# Substitutions in a nanobody against a Parabacteroides DUF4248 protein

The target was a DUF4248 domain-containing protein from Parabacteroides.

Target sequence: MEQKAFVIRAYGVGELAGLYNPHLSHRGAVMQLRRWINHHGILKEKLAALGYHPGIRCFTPKQVACIVEHLGEP

Starting nanobody, numbered sequentially along the chain: QVQLVESGGGLVQAGDSLRLSCAASGRIDIIFAVAWFRQAPGKEREFVAAIRWTVGSTYYADSVRGRFTISKDNAKNTVNLRMNSLKSEDTAIYYCAALEGPDVALIRRADAYDYWGQGTQVTVSS

The predicted pose of the binder on its target:
Amino acid sequence: MEQKAFVIRAYGVGELAGLYNPHLSHRGAVMQLRRWINHHGILKEKLAALGYHPGIRCFTPKQVACIVEHLGEP
Amino acid sequence: QVQLVESGGGLVQAGDSLRLSCAASGRIDIIFAVAWFRQAPGKEREFVAAIRWTVGSTYYADSVRGRFTISKDNAKNTVNLRMNSLKSEDTAIYYCAALEGPDVALIRRADAYDYWGQGTQVTVSS
Repeated sequence: MEQKAFVIRAYGVGELAGLYNPHLSHRGAVMQLRRWINHHGILKEKLAALGYHPGIRCFTPKQVACIVEHLGEP
Repeated sequence: QVQLVESGGGLVQAGDSLRLSCAASGRIDIIFAVAWFRQAPGKEREFVAAIRWTVGSTYYADSVRGRFTISKDNAKNTVNLRMNSLKSEDTAIYYCAALEGPDVALIRRADAYDYWGQGTQVTVSS
């Protein structure tokens, strides 16, 4: 089966984290994605301007596009 | 915090193949990508290939695309570079480097990499 193309849309935080790190546990994948956001340099601020805060449960399509711009597609 | 040890360099003839290995240890959980760079005498370090540590995506310089293959052995935390169809212009010191800063725009930039190995010499004679 061919891998599906990644689509820019809303994703649950755990859903997107699991796509980036499918071999980590759910908690591990979420922690790694948050670590990348926090250590990037500008990504956290760009996401905050789009409504991000550490307590959100879902990323909006604009937030997902911003993440993919810097971290690449999963 | 991350140590990288290269191996596998040597003297080969044009057209030969060679495999380089880079063993990573220490705080490997912080690695975003591992890359190979090379530096010939009198030239700047040049990007060769990279692999995302956990995602697995690969990146290649145009000059090596189709000839070199980068891969990762997850059990051994080792990144391998298989170099086929070697040319004299591939002669260089090859460096393994690890990127902590999580941005794909940094993957090809030597000045963005945080941890470096000692280098291994690859010499391709004609």

All structures and changes in binding described here were predicted by a model, and none was measured experimentally.

1. The first mutant carried S57R in CDR2, where the serine had no stable contact with the target. It was predicted to bind better than the starting design and became the reference. The arginine formed a salt bridge with target E73 and hydrogen bonds to the backbone of E73 and P74. This new hold on the target's C-terminal end probably outweighed a few hydrogen bonds lost elsewhere.

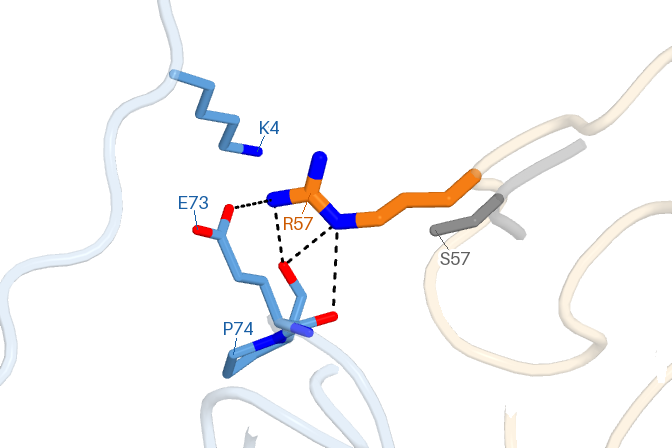
S57R, with the old side chain in gray, the new one in orange and target K4, E73 and P74 in blue. Throughout, dashed lines are the polar contacts of just the one model drawn; the text goes by what most predictions agree on, which may be fewer bonds.

2. In CDR3, D103G removed an aspartate that lay against target H40 and hydrogen-bonded to it. The substitution was expected to reduce affinity sharply. Glycine only grazed target H40, H70 and L71, and binder F32 lost its contact with L71. Besides giving up contacts, removing the side chain altogether may have made the loop too flexible.

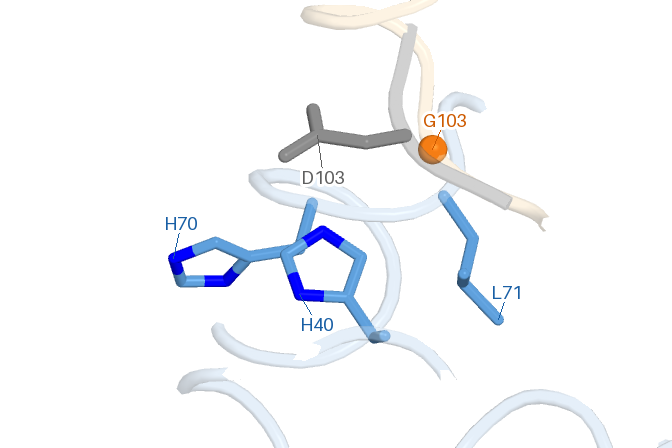
D103G beside target H40, H70 and L71.

3. V104Y replaced a CDR3 valine that rested on target L71 and G72 and made a main-chain hydrogen bond with H70. This mutant was predicted to bind worse than the reference. Tyrosine kept those contacts, but binder P102 came away from target L71, so the larger ring may have shifted the loop.

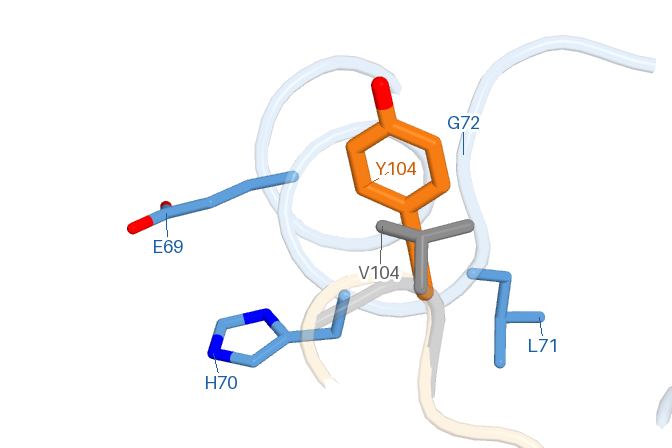
V104Y with target residues E69 to G72.

4. P102Q changed the CDR3 proline that sat against target W36, H39, H40 and L71. By the model, the mutant was far less likely to bind. It could not be placed reliably on the target, leaving no new contacts to interpret. Proline's compact ring plausibly suited this largely aromatic patch while also restraining the loop.

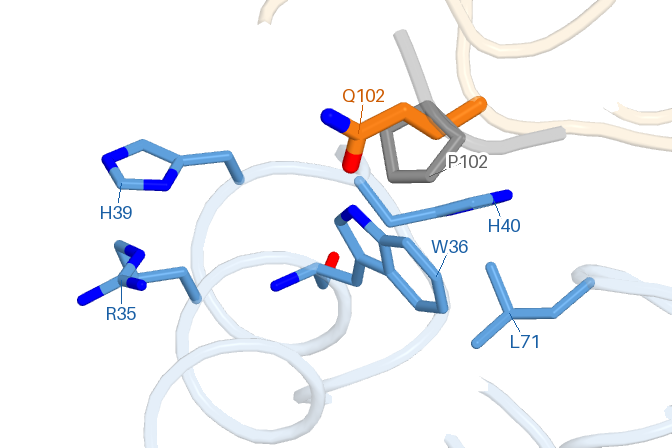
P102Q with target R35, W36, H39, H40 and L71.

5. D103F put an aromatic ring in place of the binder aspartate that hydrogen-bonded to target H40. The result was expected to be a much weaker binder. Phenylalanine lay against target H39 and H40 without that bond, and was probably too bulky and nonpolar for a site bordered by histidines.

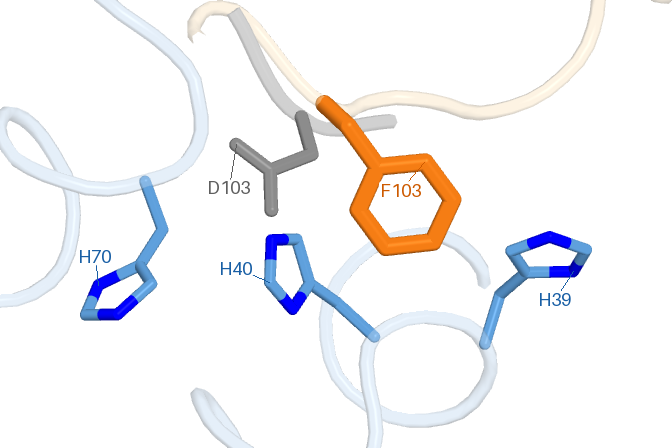
D103F near target H39, H40 and H70.

6. V104H exchanged the valine on target L71 and G72 for a polar ring. Predicted binding was worse. Histidine preserved that packing and the main-chain bond to target H70, but binder P102 lost contact with L71, and binder D29 lost a backbone hydrogen bond to target Q32. A flat ring may have fitted here less well than an aliphatic group.

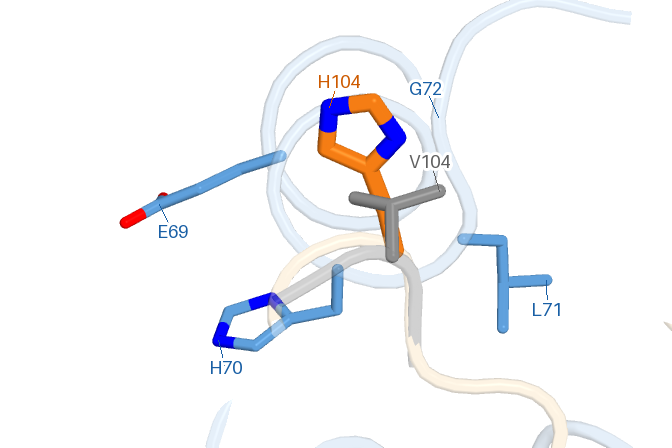
V104H alongside target E69, H70, L71 and G72.

7. This mutant combined I30F in CDR1 with G101E in CDR3, at positions with no persistent target contact in the reference. It was predicted to bind about as well, and neither substitution was kept. F30 leaned on target R35, while E101 just brushed target H39. Either these contacts added little or their effects cancelled.

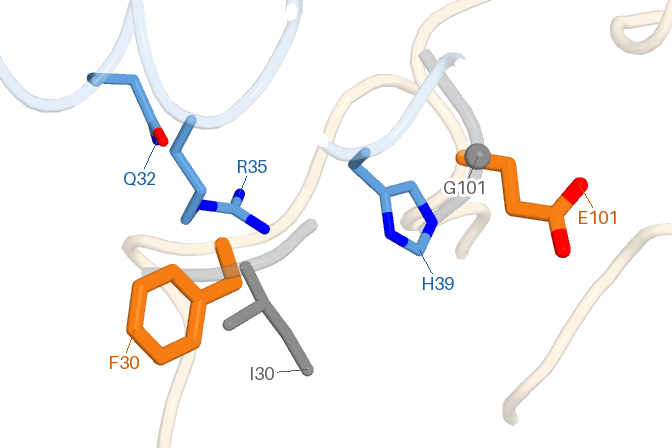
I30F and G101E with target Q32, R35 and H39.

8. V104L lengthened the aliphatic binder side chain lying on target L71 and G72. It was expected to enhance affinity, and the mutant became the reference. Leucine kept the same contacts, including the main-chain bond to target H70, while binder R57 gained a hydrogen bond to target Q3. Binder P102 again left L71, so that loss alone could not explain the tyrosine and histidine results. Leucine may simply have filled the space better.

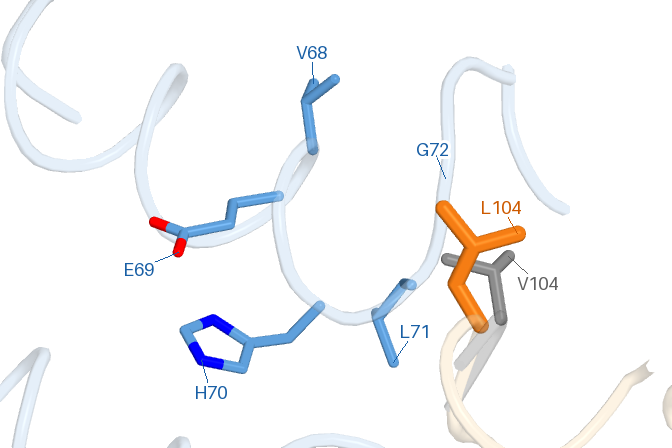
V104L with target residues V68 to G72.

9. T58V altered a CDR2 threonine that hydrogen-bonded to target Q3 through both its backbone and its side chain. Predicted binding was essentially unchanged, and threonine stayed. The similarly shaped valine made only glancing contact with Q3, which suggested that these bonds contributed little.

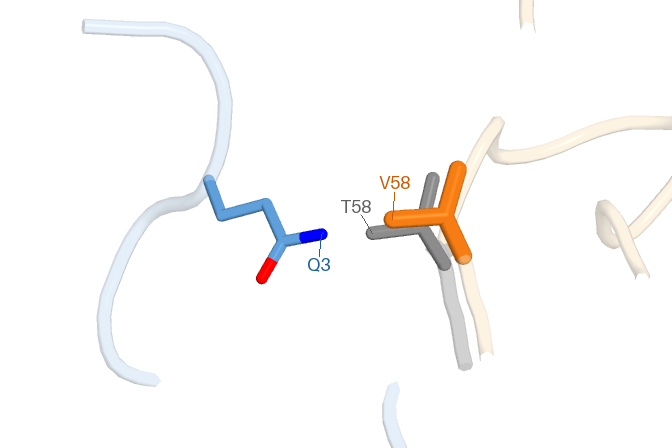
T58V next to target Q3.

10. L104F replaced the newly adopted leucine, which contacted target L71 and G72. The mutant was predicted to bind far worse. Phenylalanine retained that packing and the backbone bond to target H70, so the contacts did not explain the drop. Together with tyrosine and histidine, it pointed to a poor fit for rings, whatever their polarity.

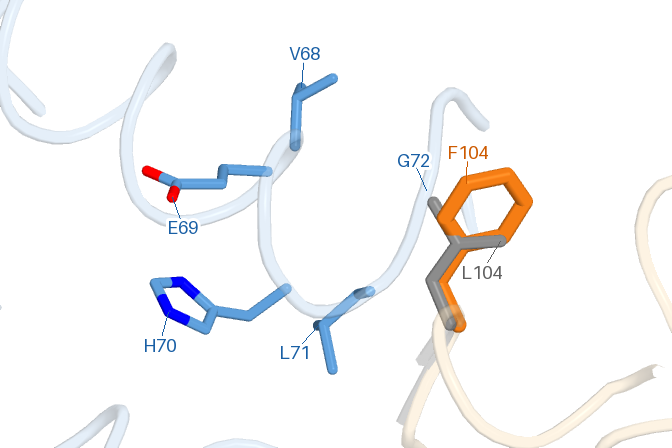
L104F alongside target residues V68 to G72.

11. In CDR2, T54V changed a threonine that hydrogen-bonded to the backbone of target Y20 and rested against N21. The model made this mutant much less likely to bind and gave no trustworthy arrangement of the complex. Because valine has nearly the same shape, with a methyl replacing the hydroxyl, the missing hydrogen bond was the likely cause.

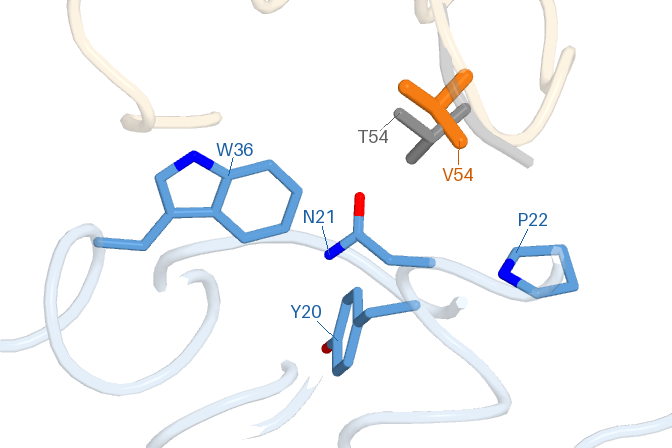
T54V with target Y20, N21, P22 and W36.

12. G56H added a side chain at a CDR2 position that had made no consistent target contact. Expected to be a stronger binder, this mutant became the reference. The histidine settled against target M1, while binder R57 lost its hydrogen bond to target Q3. The added contact at the target's N-terminus may have helped, as may a stiffer loop without glycine.

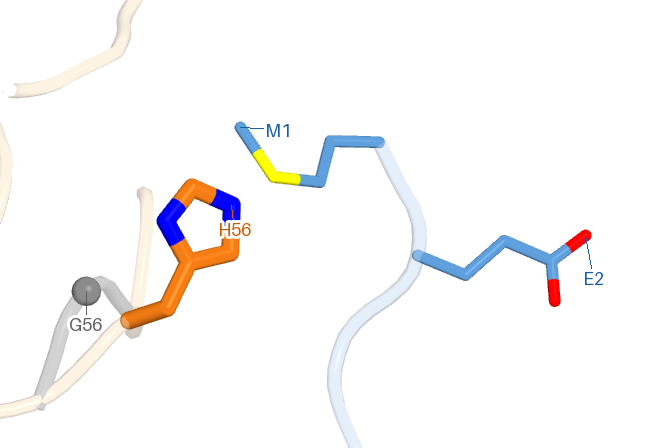
G56H near target M1 and E2.

13. R52Y replaced the CDR2 arginine that hydrogen-bonded to the backbone of target L71 and E73. A large loss of affinity was predicted. Tyrosine still bonded to L71 and also lay against it, but the bond to E73 was gone, and new contacts from binder V55 and R57 did not compensate. Arginine's branched guanidinium group could probably bridge backbone carbonyls in a way that a hydroxyl could not.

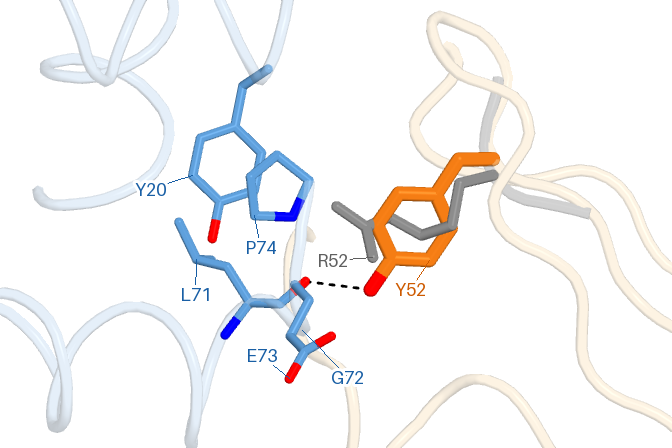
R52Y with target Y20 and residues L71 to P74.

14. P102R put a long, charged side chain in place of the CDR3 proline, which now rested on target W36 and H39. The mutant was expected to be a far weaker binder. Arginine touched W36 and made a backbone hydrogen bond to target H40, but lost H39. Binder F32 also came off target W36, and binder T54 off N21. As with glutamine, a flexible polar chain seemed a poor substitute for the rigid ring.

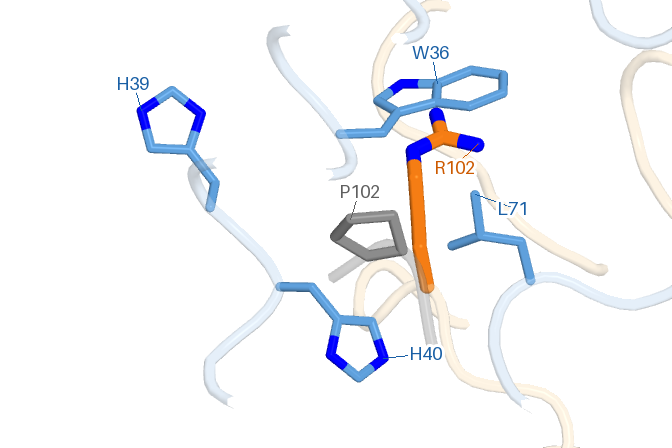
P102R among target W36, H39, H40 and L71.

15. G101T and D103S were made together in CDR3, where the glycine had no lasting contact and the aspartate hydrogen-bonded to target H40. The pair was predicted to bind better, and both entered the reference. T101 lightly touched target H39 and H40, S103 skimmed H40 and H70, and binder P102 regained its packing against H40. The aspartate's bond was thus dispensable in this setting. A small polar residue may have let the loop settle where glycine and phenylalanine had not, although neither substitution could be credited alone.

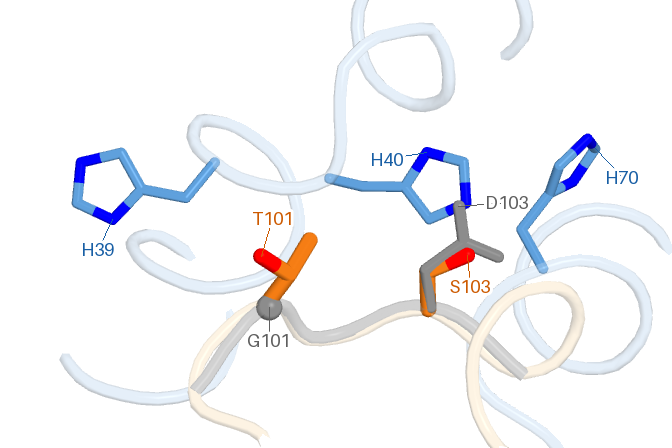
G101T and D103S beside target H39, H40 and H70.

16. T54I placed a larger, nonpolar side chain where the binder threonine bonded to the backbone of target Y20 and contacted N21. It was expected to reduce affinity greatly. Isoleucine lost both interactions and lay against target P22 instead. Like valine, it lacked a hydroxyl, strengthening the inference that this position needed its hydrogen bond.

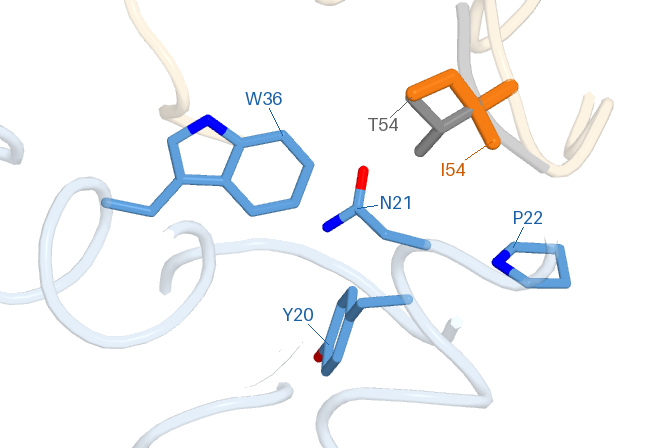
T54I with target Y20, N21, P22 and W36.

17. H56G and R57S restored the starting residues in CDR2. In the reference, H56 only grazed target Q3, whereas R57 formed a salt bridge with target E73, lay along E73 and P74, and bonded to the backbone of K4 and P74. The mutant was far less likely to bind, by the model. G56 made no stable contact, S57 scarcely reached E73, and binder R52 lost its bond to the E73 backbone. The contacts pointed mainly to the missing arginine, but this mutant did not separate the two effects.

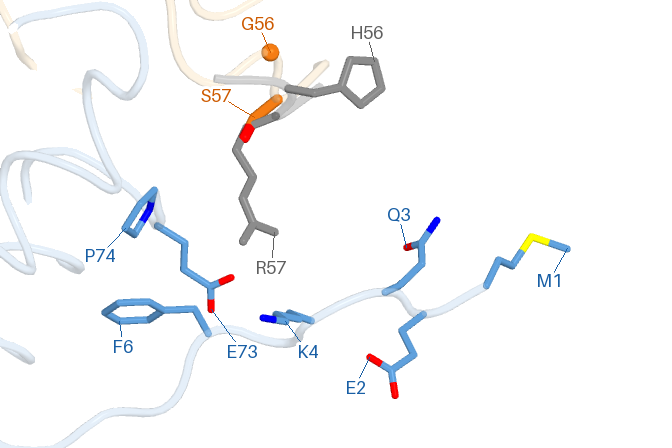
H56G and R57S with target M1 to K4, F6, E73 and P74.

The best design was mutant 15, which carried G56H, S57R, G101T, D103S and V104L. It was predicted to bind far better than the starting nanobody, and its interface was modelled with confidence.

Final sequence: QVQLVESGGGLVQAGDSLRLSCAASGRIDIIFAVAWFRQAPGKEREFVAAIRWTVHRTYYADSVRGRFTISKDNAKNTVNLRMNSLKSEDTAIYYCAALETPSLALIRRADAYDYWGQGTQVTVSS

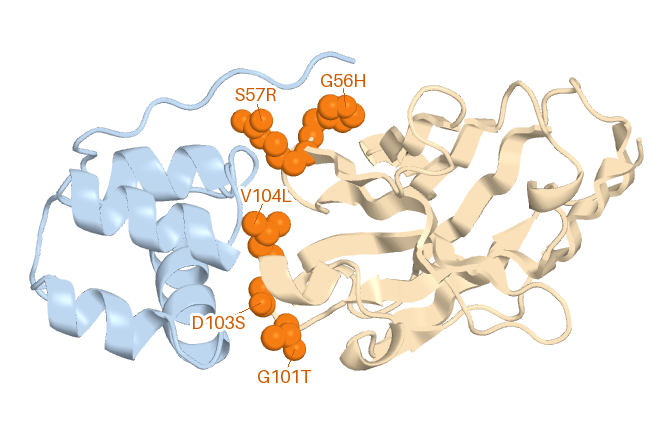
The final complex, with the target in pale blue, the binder in pale orange and side chains that differ from the start as orange spheres.

In CDR2, the predictions favored polar side chains that could reach the target's backbone. These were R52 for target L71 and E73, T54 for Y20, and R57 for K4 and P74, with its charge also pairing with E73. Histidine was preferred to glycine at binder position 56, while the hydroxyl at 58 mattered little. Binder F32 lay on target W36 and L71, and binder V55 on Y20 and P74, though neither was varied.

In CDR3, the predictions favored proline at 102 against target W36, H39 and H40, flanked by the small polar pair T101 and S103. They also favored an aliphatic residue at 104, leucine over valine, resting on target L71 and G72 with its main chain bonded to H70. The binder changes to avoid were aromatic rings at 104, long polar chains at 102, glycine or phenylalanine at 103, nonpolar replacements for T54, and loss of either CDR2 arginine.